# Shaping a minibinder against an IraD/Gp25-like domain

Target, an IraD/Gp25-like domain-containing protein: MNSGMNRTTGKSLTGIDHLRQSILDILSTRIGSRVMRRDYGSRVAELIDAPVNNAFAVALYAAVAEALDKWEPRFKLKKIDFKMVEAGKVSLSFEGIYLPSGKPITMEGLLIK

Starting binder, 65 residues: MSEYLRKILERWREEAKEFKGSEEEALELIFELFLEALSRADREEREELTEVYEIVALEIIEEYQ

Computed backbone of the complex, before any changes:
Amino acid sequence: MNSGMNRTTGKSLTGIDHLRQSILDILSTRIGSRVMRRDYGSRVAELIDAPVNNAFAVALYAAVAEALDKWEPRFKLKKIDFKMVEAGKVSLSFEGIYLPSGKPITMEGLLIK
Amino acid sequence: MSEYLRKILERWREEAKEFKGSEEEALELIFELFLEALSRADREEREELTEVYEIVALEIIEEYQ
């Protein structure tokens, strides 16, 4: 848990747009890469750098679910899908609930590299 | 692994074994169970629950090959 996940200093993003940016940031940040928050991030970038195998989706979904549960309390994840865009880059899609509104939402085309 | 997590592992193995459907549907079932368990887990249980999910999901993949 850290204060950086809950707000940005700017006011340019709406609630769901801010959520999308937060999720992109969490999933794109390698665990240990931030000096002041070494546990922040996910294992996703490491997974997509490695060769894809039969267990890739399992590892990917586990990494995403764990990271969002830990760092993004505004979103209750329900479903994930992915497409490989190219080596080292995936496109993620999510279904879930935006908890501040209680409404189901979808997010598509989240590019992680 | 704690006794609680061993019971979860065995329960999810049984659910996967009793499931009648495609590999994709079985993997979706286990992922839903994982998400529900994760939402109720404390901080120390999260990493172990993630490991339990991966174990059962990989067993499903091997079963269907």

The site on the target combines a helical face (Ala55, Val58, Tyr61, Ala62, Ala65, Glu66 and Asp69), nearby Arg43 and Asn54, and a strand running from Lys76 to Ile80. The binder meets it with its second and third helices.

All structures and outcomes here are computed, and none has been checked by experiment. Every substitution is in the binder. Each variant is built from and compared with the working design, the best so far, which changes only where stated.

## The helical face and its charged border

Problem: Phe31 packs against target Tyr61, Ala65 and Ile80, Glu47 lies near target Glu66, and Tyr53 covers target Val58 and Ala62. What do p.Phe31Gly, p.Glu47Lys and p.Tyr53Ile do to binding?

Solution: Predicted binding becomes much weaker. The binder shifts, Gly31 only grazes the target, Lys47 finds no partner and Ile53 keeps just Val58. Losing two aromatic rings probably leaves hydrophobic surface uncovered.

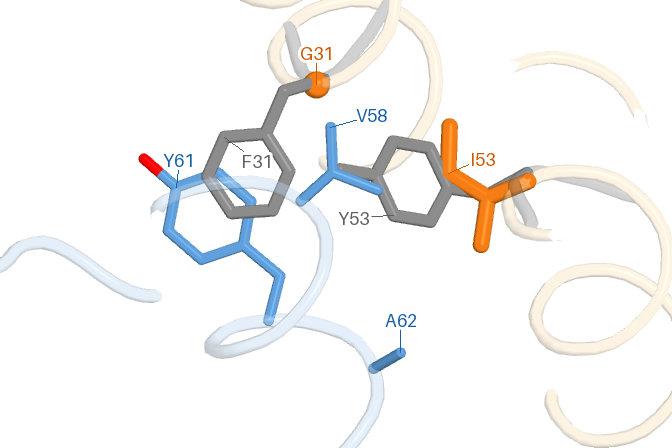
Substitutions p.Phe31Gly and p.Tyr53Ile near target Val58, Tyr61 and Ala62, with the old binder overlaid on the new pose (old side chains gray, new orange, target residues blue). Only one of the repeated predictions is pictured each time, with dashes for its possible hydrogen bonds; the text goes by what most predictions agree on, which may be fewer bonds.

Problem: Glu36 has no steady contact, Glu47 neighbors target Glu66, and Glu54 pairs with target Arg43 while packing on Val58 and Ala62. What would you predict for engagement with p.Glu36Asp, p.Glu47Tyr and p.Glu54Asn?

Solution: Probably far weaker engagement. Asp36 stays unengaged, Tyr47 skims Glu66, and Asn54 loses the salt bridge and most of the packing. Position 54 is a suspect, though not tested alone.

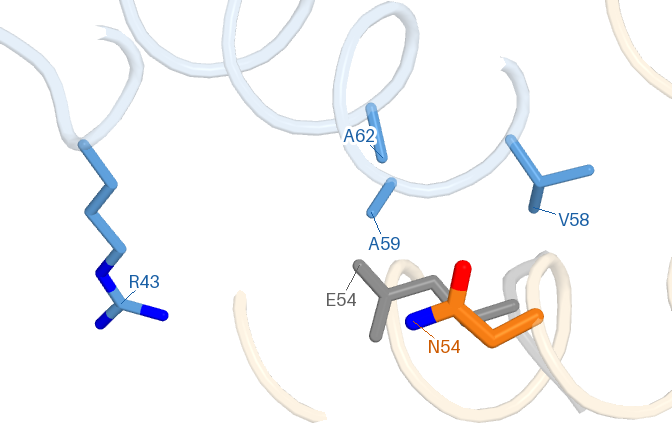
Substitution p.Glu54Asn beside target Arg43, Val58 and Ala62.

Problem: With Glu36 unengaged and Glu47 near the like charge of target Glu66, which way, if any, do p.Glu36Tyr and p.Glu47Lys move binding?

Solution: Predicted binding stays about level. Tyr36 makes no lasting contact and Lys47 only brushes Glu66. Reversing the charge yields no salt bridge, which may be why little changes.

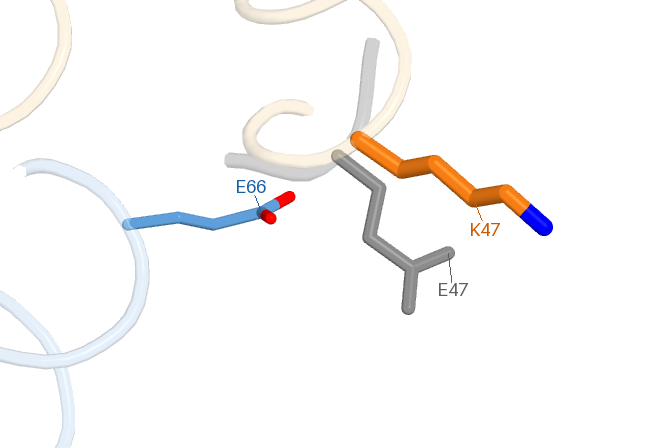
Substitution p.Glu47Lys beside target Glu66.

Problem: Phe34 rests on target Ala65, and Glu54 touches target Arg43, Val58 and Ala62. How do p.Phe34Arg and p.Glu54Phe affect binding?

Solution: Modelled binding weakens sharply, and the binder cannot be placed reliably. Arginine may bury a charge against alanine, while phenylalanine cannot form the salt bridge to Arg43.

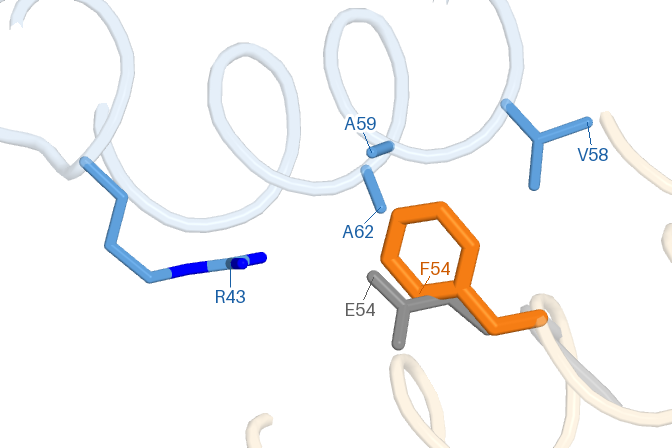
Substitution p.Glu54Phe overlaid on the working design's pose, near target Arg43, Val58 and Ala62.

Problem: Glu24 and Glu48 have no steady contacts, while Phe34 sits on target Ala65. What engagement would you expect from p.Glu24Asp, p.Phe34Tyr and p.Glu48Ala?

Solution: Probably no real change. Tyr34 keeps a similar ring on Ala65, and Asp24 and Ala48 remain unengaged. Binder Thr50 gains a hydrogen bond to target Glu66 and Glu47 no longer crowds that residue, but Glu54 loses its salt bridge, so the effects may cancel.

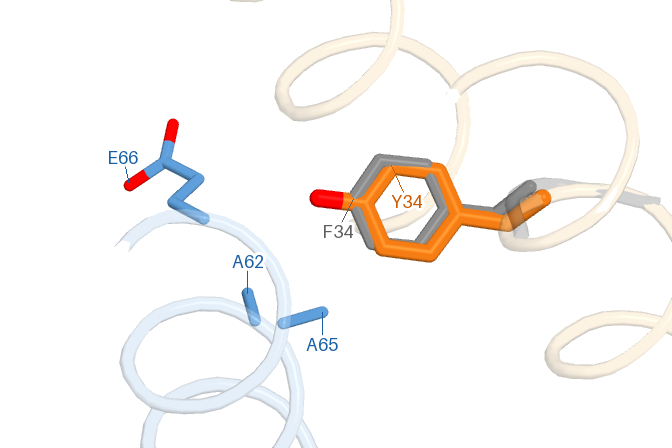
Substitution p.Phe34Tyr near target Ala62, Ala65 and Glu66.

## The strand and the region around target Asp69

Problem: Phe31 spans target Tyr61, Ala65 and Ile80, Leu35 meets target Leu77 and Lys78, and Glu36 is free. In what direction, if any, do p.Phe31Leu, p.Leu35Ile and p.Glu36Ala take binding?

Solution: Steeply downward, as predicted. Leu31 loses steady contact, Ile35 keeps only Leu77, and Ala36 is unengaged. Hydrophobicity alone seems insufficient where helix meets strand; reach and shape probably matter too.

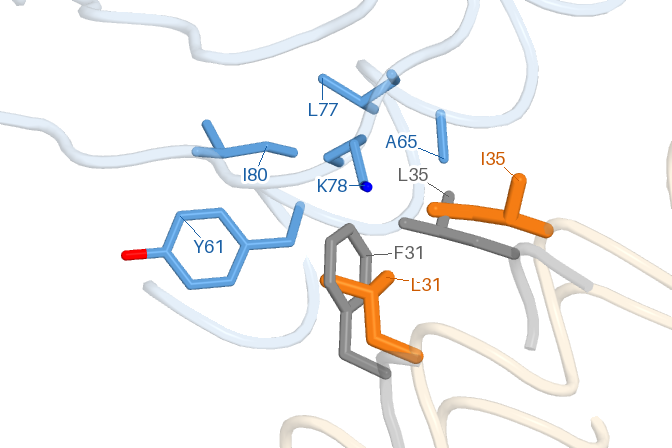
Substitutions p.Phe31Leu and p.Leu35Ile near target Tyr61, Ala65, Leu77, Lys78 and Ile80.

Problem: Leu38 packs against target Ala65 and Asp69, and Thr50 against target Glu66. What consequence do p.Leu38Tyr and p.Thr50Asp have for binding?

Solution: Predicted binding becomes far weaker, with no trustworthy arrangement of the complex. Tyrosine may overfill the leucine's space, and aspartate would put a negative charge against Glu66.

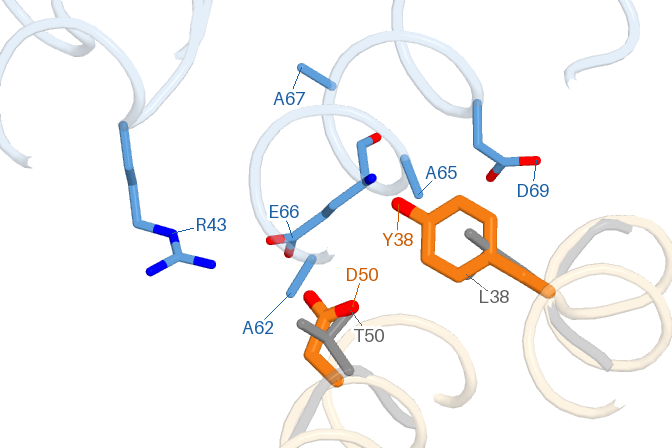
Substitutions p.Leu38Tyr and p.Thr50Asp overlaid on the working design's pose, near target Ala65, Glu66 and Asp69.

Problem: Leu38 touches target Ala65 and Asp69, Glu47 neighbors target Glu66, and Ile61 skims target Asn54, Ala55 and Val58. What is your forecast for p.Leu38Ile, p.Glu47Asn and p.Ile61Met?

Solution: Probably weaker engagement. Ile38 keeps both partners, Asn47 has none, Met61 remains marginal, and binder Thr50 gains its hydrogen bond to Glu66. These contacts do not explain the decline.

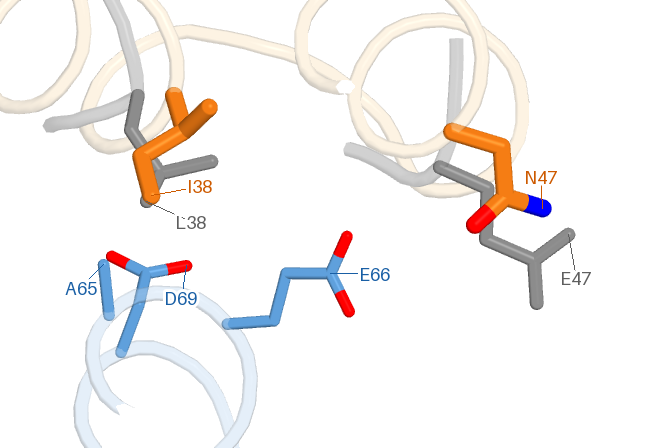
Substitutions p.Leu38Ile and p.Glu47Asn near target Ala65, Glu66 and Asp69.

Problem: Leu38 lies on target Ala65 and Asp69, and Arg46 packs and forms a salt bridge with Asp69. Which way, if any, do p.Leu38Glu and p.Arg46Ala move binding?

Solution: Far downward in the prediction, which settles on no dependable pose. Asp69 would lose its positive partner and gain a negative neighbor, a likely source of repulsion.

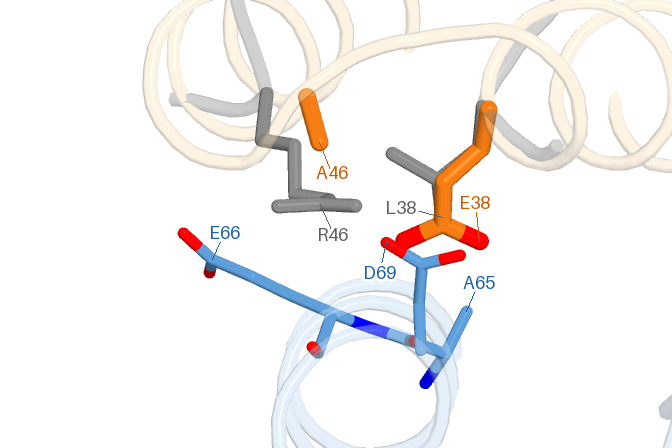
Substitutions p.Leu38Glu and p.Arg46Ala overlaid on the working design's pose, near target Ala65, Glu66 and Asp69.

## Along the target helix

Problem: Phe34 covers target Ala65, while Ile61 lightly touches target Asn54, Ala55 and Val58. What do p.Phe34Trp and p.Ile61Tyr do to binding?

Solution: Computed binding becomes much weaker. Trp34 spreads over target Ala62, Ala65 and Glu66, and Tyr61 packs on Asn54 and Val58. However, binder Phe31 loses target Tyr61 and binder Leu38 loses Ala65, so the added bulk seems to displace existing packing.

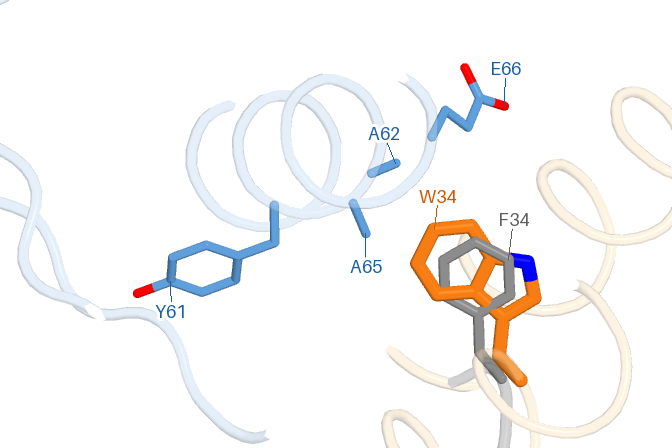
Substitution p.Phe34Trp near target Tyr61, Ala62, Ala65 and Glu66.

Problem: Phe34 meets target Ala65, Glu54 meets target Arg43, Val58 and Ala62, and Ala57 also rests on Val58. What would you predict for p.Phe34Tyr, p.Glu54Gln and p.Ala57Glu?

Solution: Probably far weaker engagement, with the binder's position uncertain. Tyr34 is tolerated in an earlier variant, so suspicion falls on the charge removed at 54 or the larger, charged side chain placed against Val58.

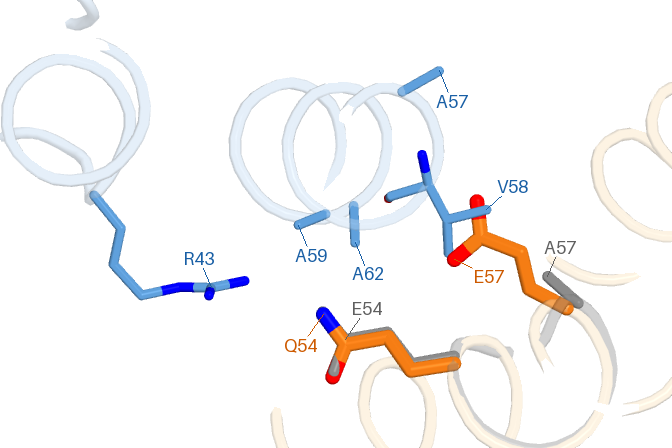
Substitutions p.Glu54Gln and p.Ala57Glu overlaid on the working design's pose, near target Arg43, Val58 and Ala62.

Problem: Phe34 packs on target Ala65, Arg46 pairs with target Asp69, and Glu47 sits near target Glu66. In what direction, if any, do p.Phe34Tyr, p.Arg46Lys and p.Glu47Arg move binding?

Solution: Predicted binding goes up, and this variant becomes the working design. Tyr34 and Lys46 preserve the old contacts, Arg47 has no steady partner, and binder Thr50 hydrogen-bonds to Glu66. A more positive surface plausibly suits this acidic patch, but no single substitution can take the credit.

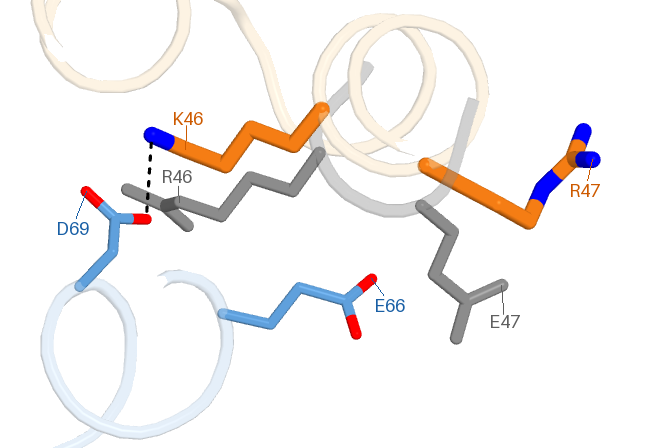
Substitutions p.Arg46Lys and p.Glu47Arg near target Glu66 and Asp69.

Problem: In this working design, Glu28 pairs with target Lys79, and Glu54 packs on target Val58 and Ala62 without bridging to Arg43. How do p.Glu28Asp and p.Glu54Ala affect binding?

Solution: Modelled binding is essentially unchanged. Asp28 keeps the salt bridge, Ala54 just grazes Val58, and binder Lys46 loses its packing on target Asp69. Glutamate at 54 appears dispensable here, which cautions against blaming earlier declines on its loss alone.

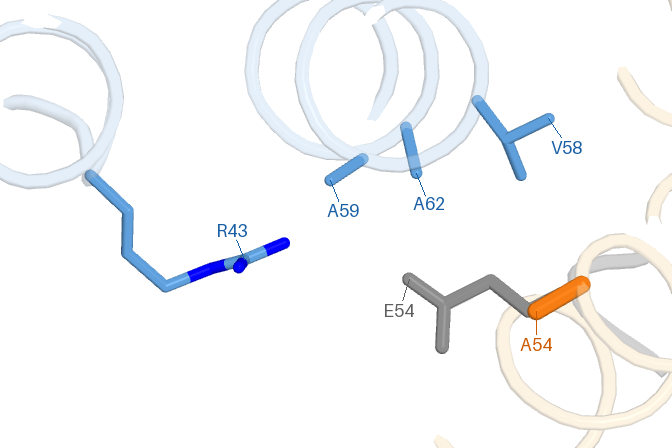
Substitution p.Glu54Ala near target Arg43, Val58 and Ala62.

## The core and the rim

Problem: Tyr34 rests on target Ala65, Leu35 meets target Leu77 and Lys78, and Ile61 brushes target Asn54 and Val58. What engagement would you expect from p.Tyr34His, p.Leu35Trp and p.Ile61Phe?

Solution: Probably much weaker engagement. Trp35 reaches target Ala65, Leu68, Asp69, Lys76 and Leu77, and Phe61 packs on Asn54 and Val58. Yet His34 hardly meets Ala65, and binder Lys46 stops packing on Asp69. The extra contacts may come at the cost of a close fit.

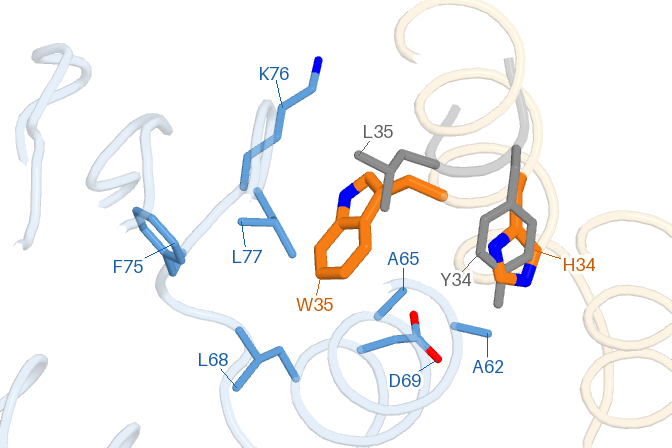
Substitutions p.Leu35Trp and p.Tyr34His near target Ala65, Leu68, Asp69, Lys76 and Leu77.

Problem: Ser39 skims target Asp69, Ile55 has no steady contact, and Ala57 packs on target Val58. Which way, if any, do p.Ser39Glu, p.Ile55Thr and p.Ala57Gly move binding?

Solution: Predicted binding stays put. Glu39 gains a salt bridge to target Lys76, Thr55 remains unengaged, and Gly57 loosens from Val58. The new ion pair may be worth little, or may offset the lost packing.

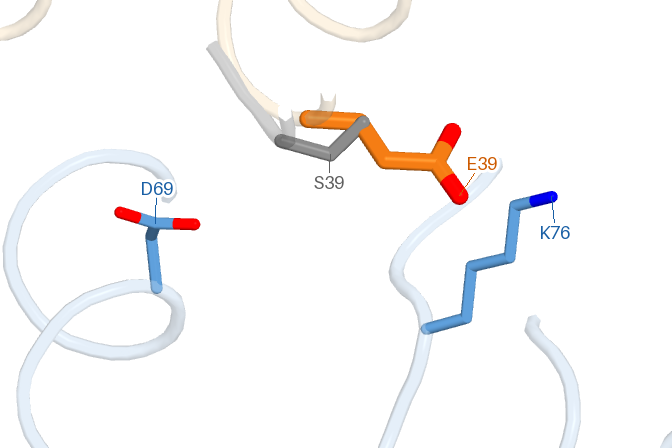
Substitution p.Ser39Glu near target Asp69 and Lys76.

Problem: Tyr53 and Glu54 both cover target Val58 and Ala62, and Gln65 grazes target Asn54. What consequence do p.Tyr53Asp, p.Glu54His and p.Gln65Glu have for binding?

Solution: Predicted binding becomes far weaker, and no reliable pose emerges. A likely contributor is the exchange of an aromatic ring for a short, charged side chain over a hydrophobic patch.

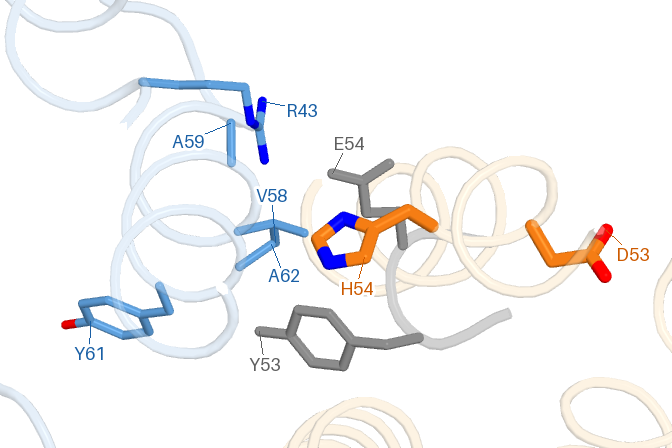
Substitutions p.Glu54His and p.Tyr53Asp overlaid on the working design's pose, near target Val58, Tyr61 and Ala62.

Problem: Leu38 packs on target Ala65 and Asp69, while Lys46 packs and pairs with Asp69. What do you predict for p.Leu38Met and p.Lys46Arg?

Solution: Probably weaker engagement. Met38 loses Ala65, and Arg46 keeps the salt bridge but not the packing. With the charge preserved, a looser fit is the likelier cause.

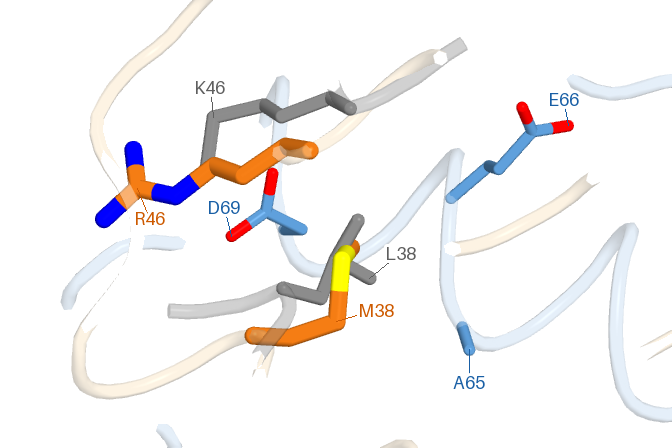
Substitutions p.Leu38Met and p.Lys46Arg near target Ala65, Glu66 and Asp69.

Problem: Neither Leu29 nor Glu48 steadily touches the target. In what direction, if any, do p.Leu29Met and p.Glu48Ala move binding?

Solution: Predicted binding rises, and the variant becomes the working design. Neither new residue contacts the target, but binder Arg47 now forms a salt bridge with target Glu66. The effect is presumably indirect: removing the neighboring negative charge may free Arg47, although Met29 could also contribute.

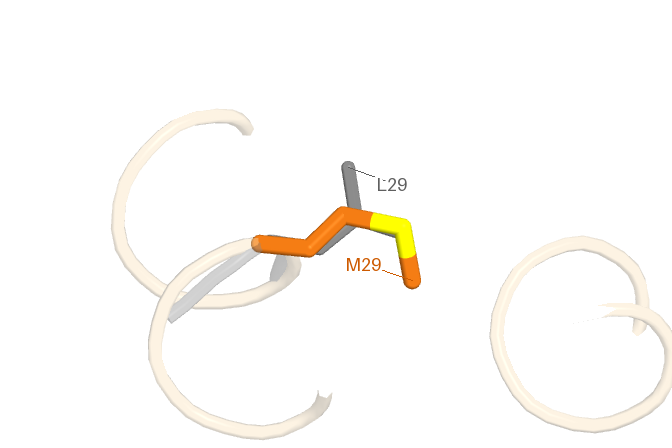
Substitution p.Leu29Met, with no target residue close enough to be drawn.

## What the target wants

The best design overall carries p.Leu29Met, p.Phe34Tyr, p.Arg46Lys, p.Glu47Arg and p.Glu48Ala. Its interface is modelled with confidence, and its predicted binding is far stronger than the starting binder's.

Final binder: MSEYLRKILERWREEAKEFKGSEEEALEMIFELYLEALSRADREEKRALTEVYEIVALEIIEEYQ

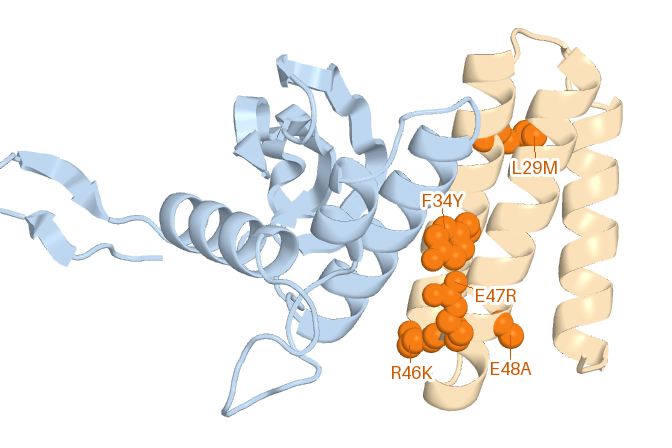
The whole final complex, with the target pale blue, the binder pale orange and side chains that differ from the start as orange spheres.

Because substitutions come in groups, the advice for any one position is an inference. The predictions favor a closely fitted hydrophobic core: phenylalanine at binder position 31 between target Tyr61 and Ile80, phenylalanine or tyrosine at 34 over target Ala65, leucines at 35 against the strand and at 38 against the helix, and tyrosine at 53 over target Val58 and Ala62.

Around that core, they favor complementary polar groups: Lys46 for target Asp69, Arg47 and Thr50 for target Glu66, and an acid at 28 for target Lys79. Binder positions 36 and 39 look more permissive, and 54 tolerates alanine in the later background.

The predictions argue against shrinking the aromatics at 31 and 53, placing tryptophan at 34 or 35, replacing Leu38, and putting acids against the target's acidic patch or the hydrophobic surface around its Val58.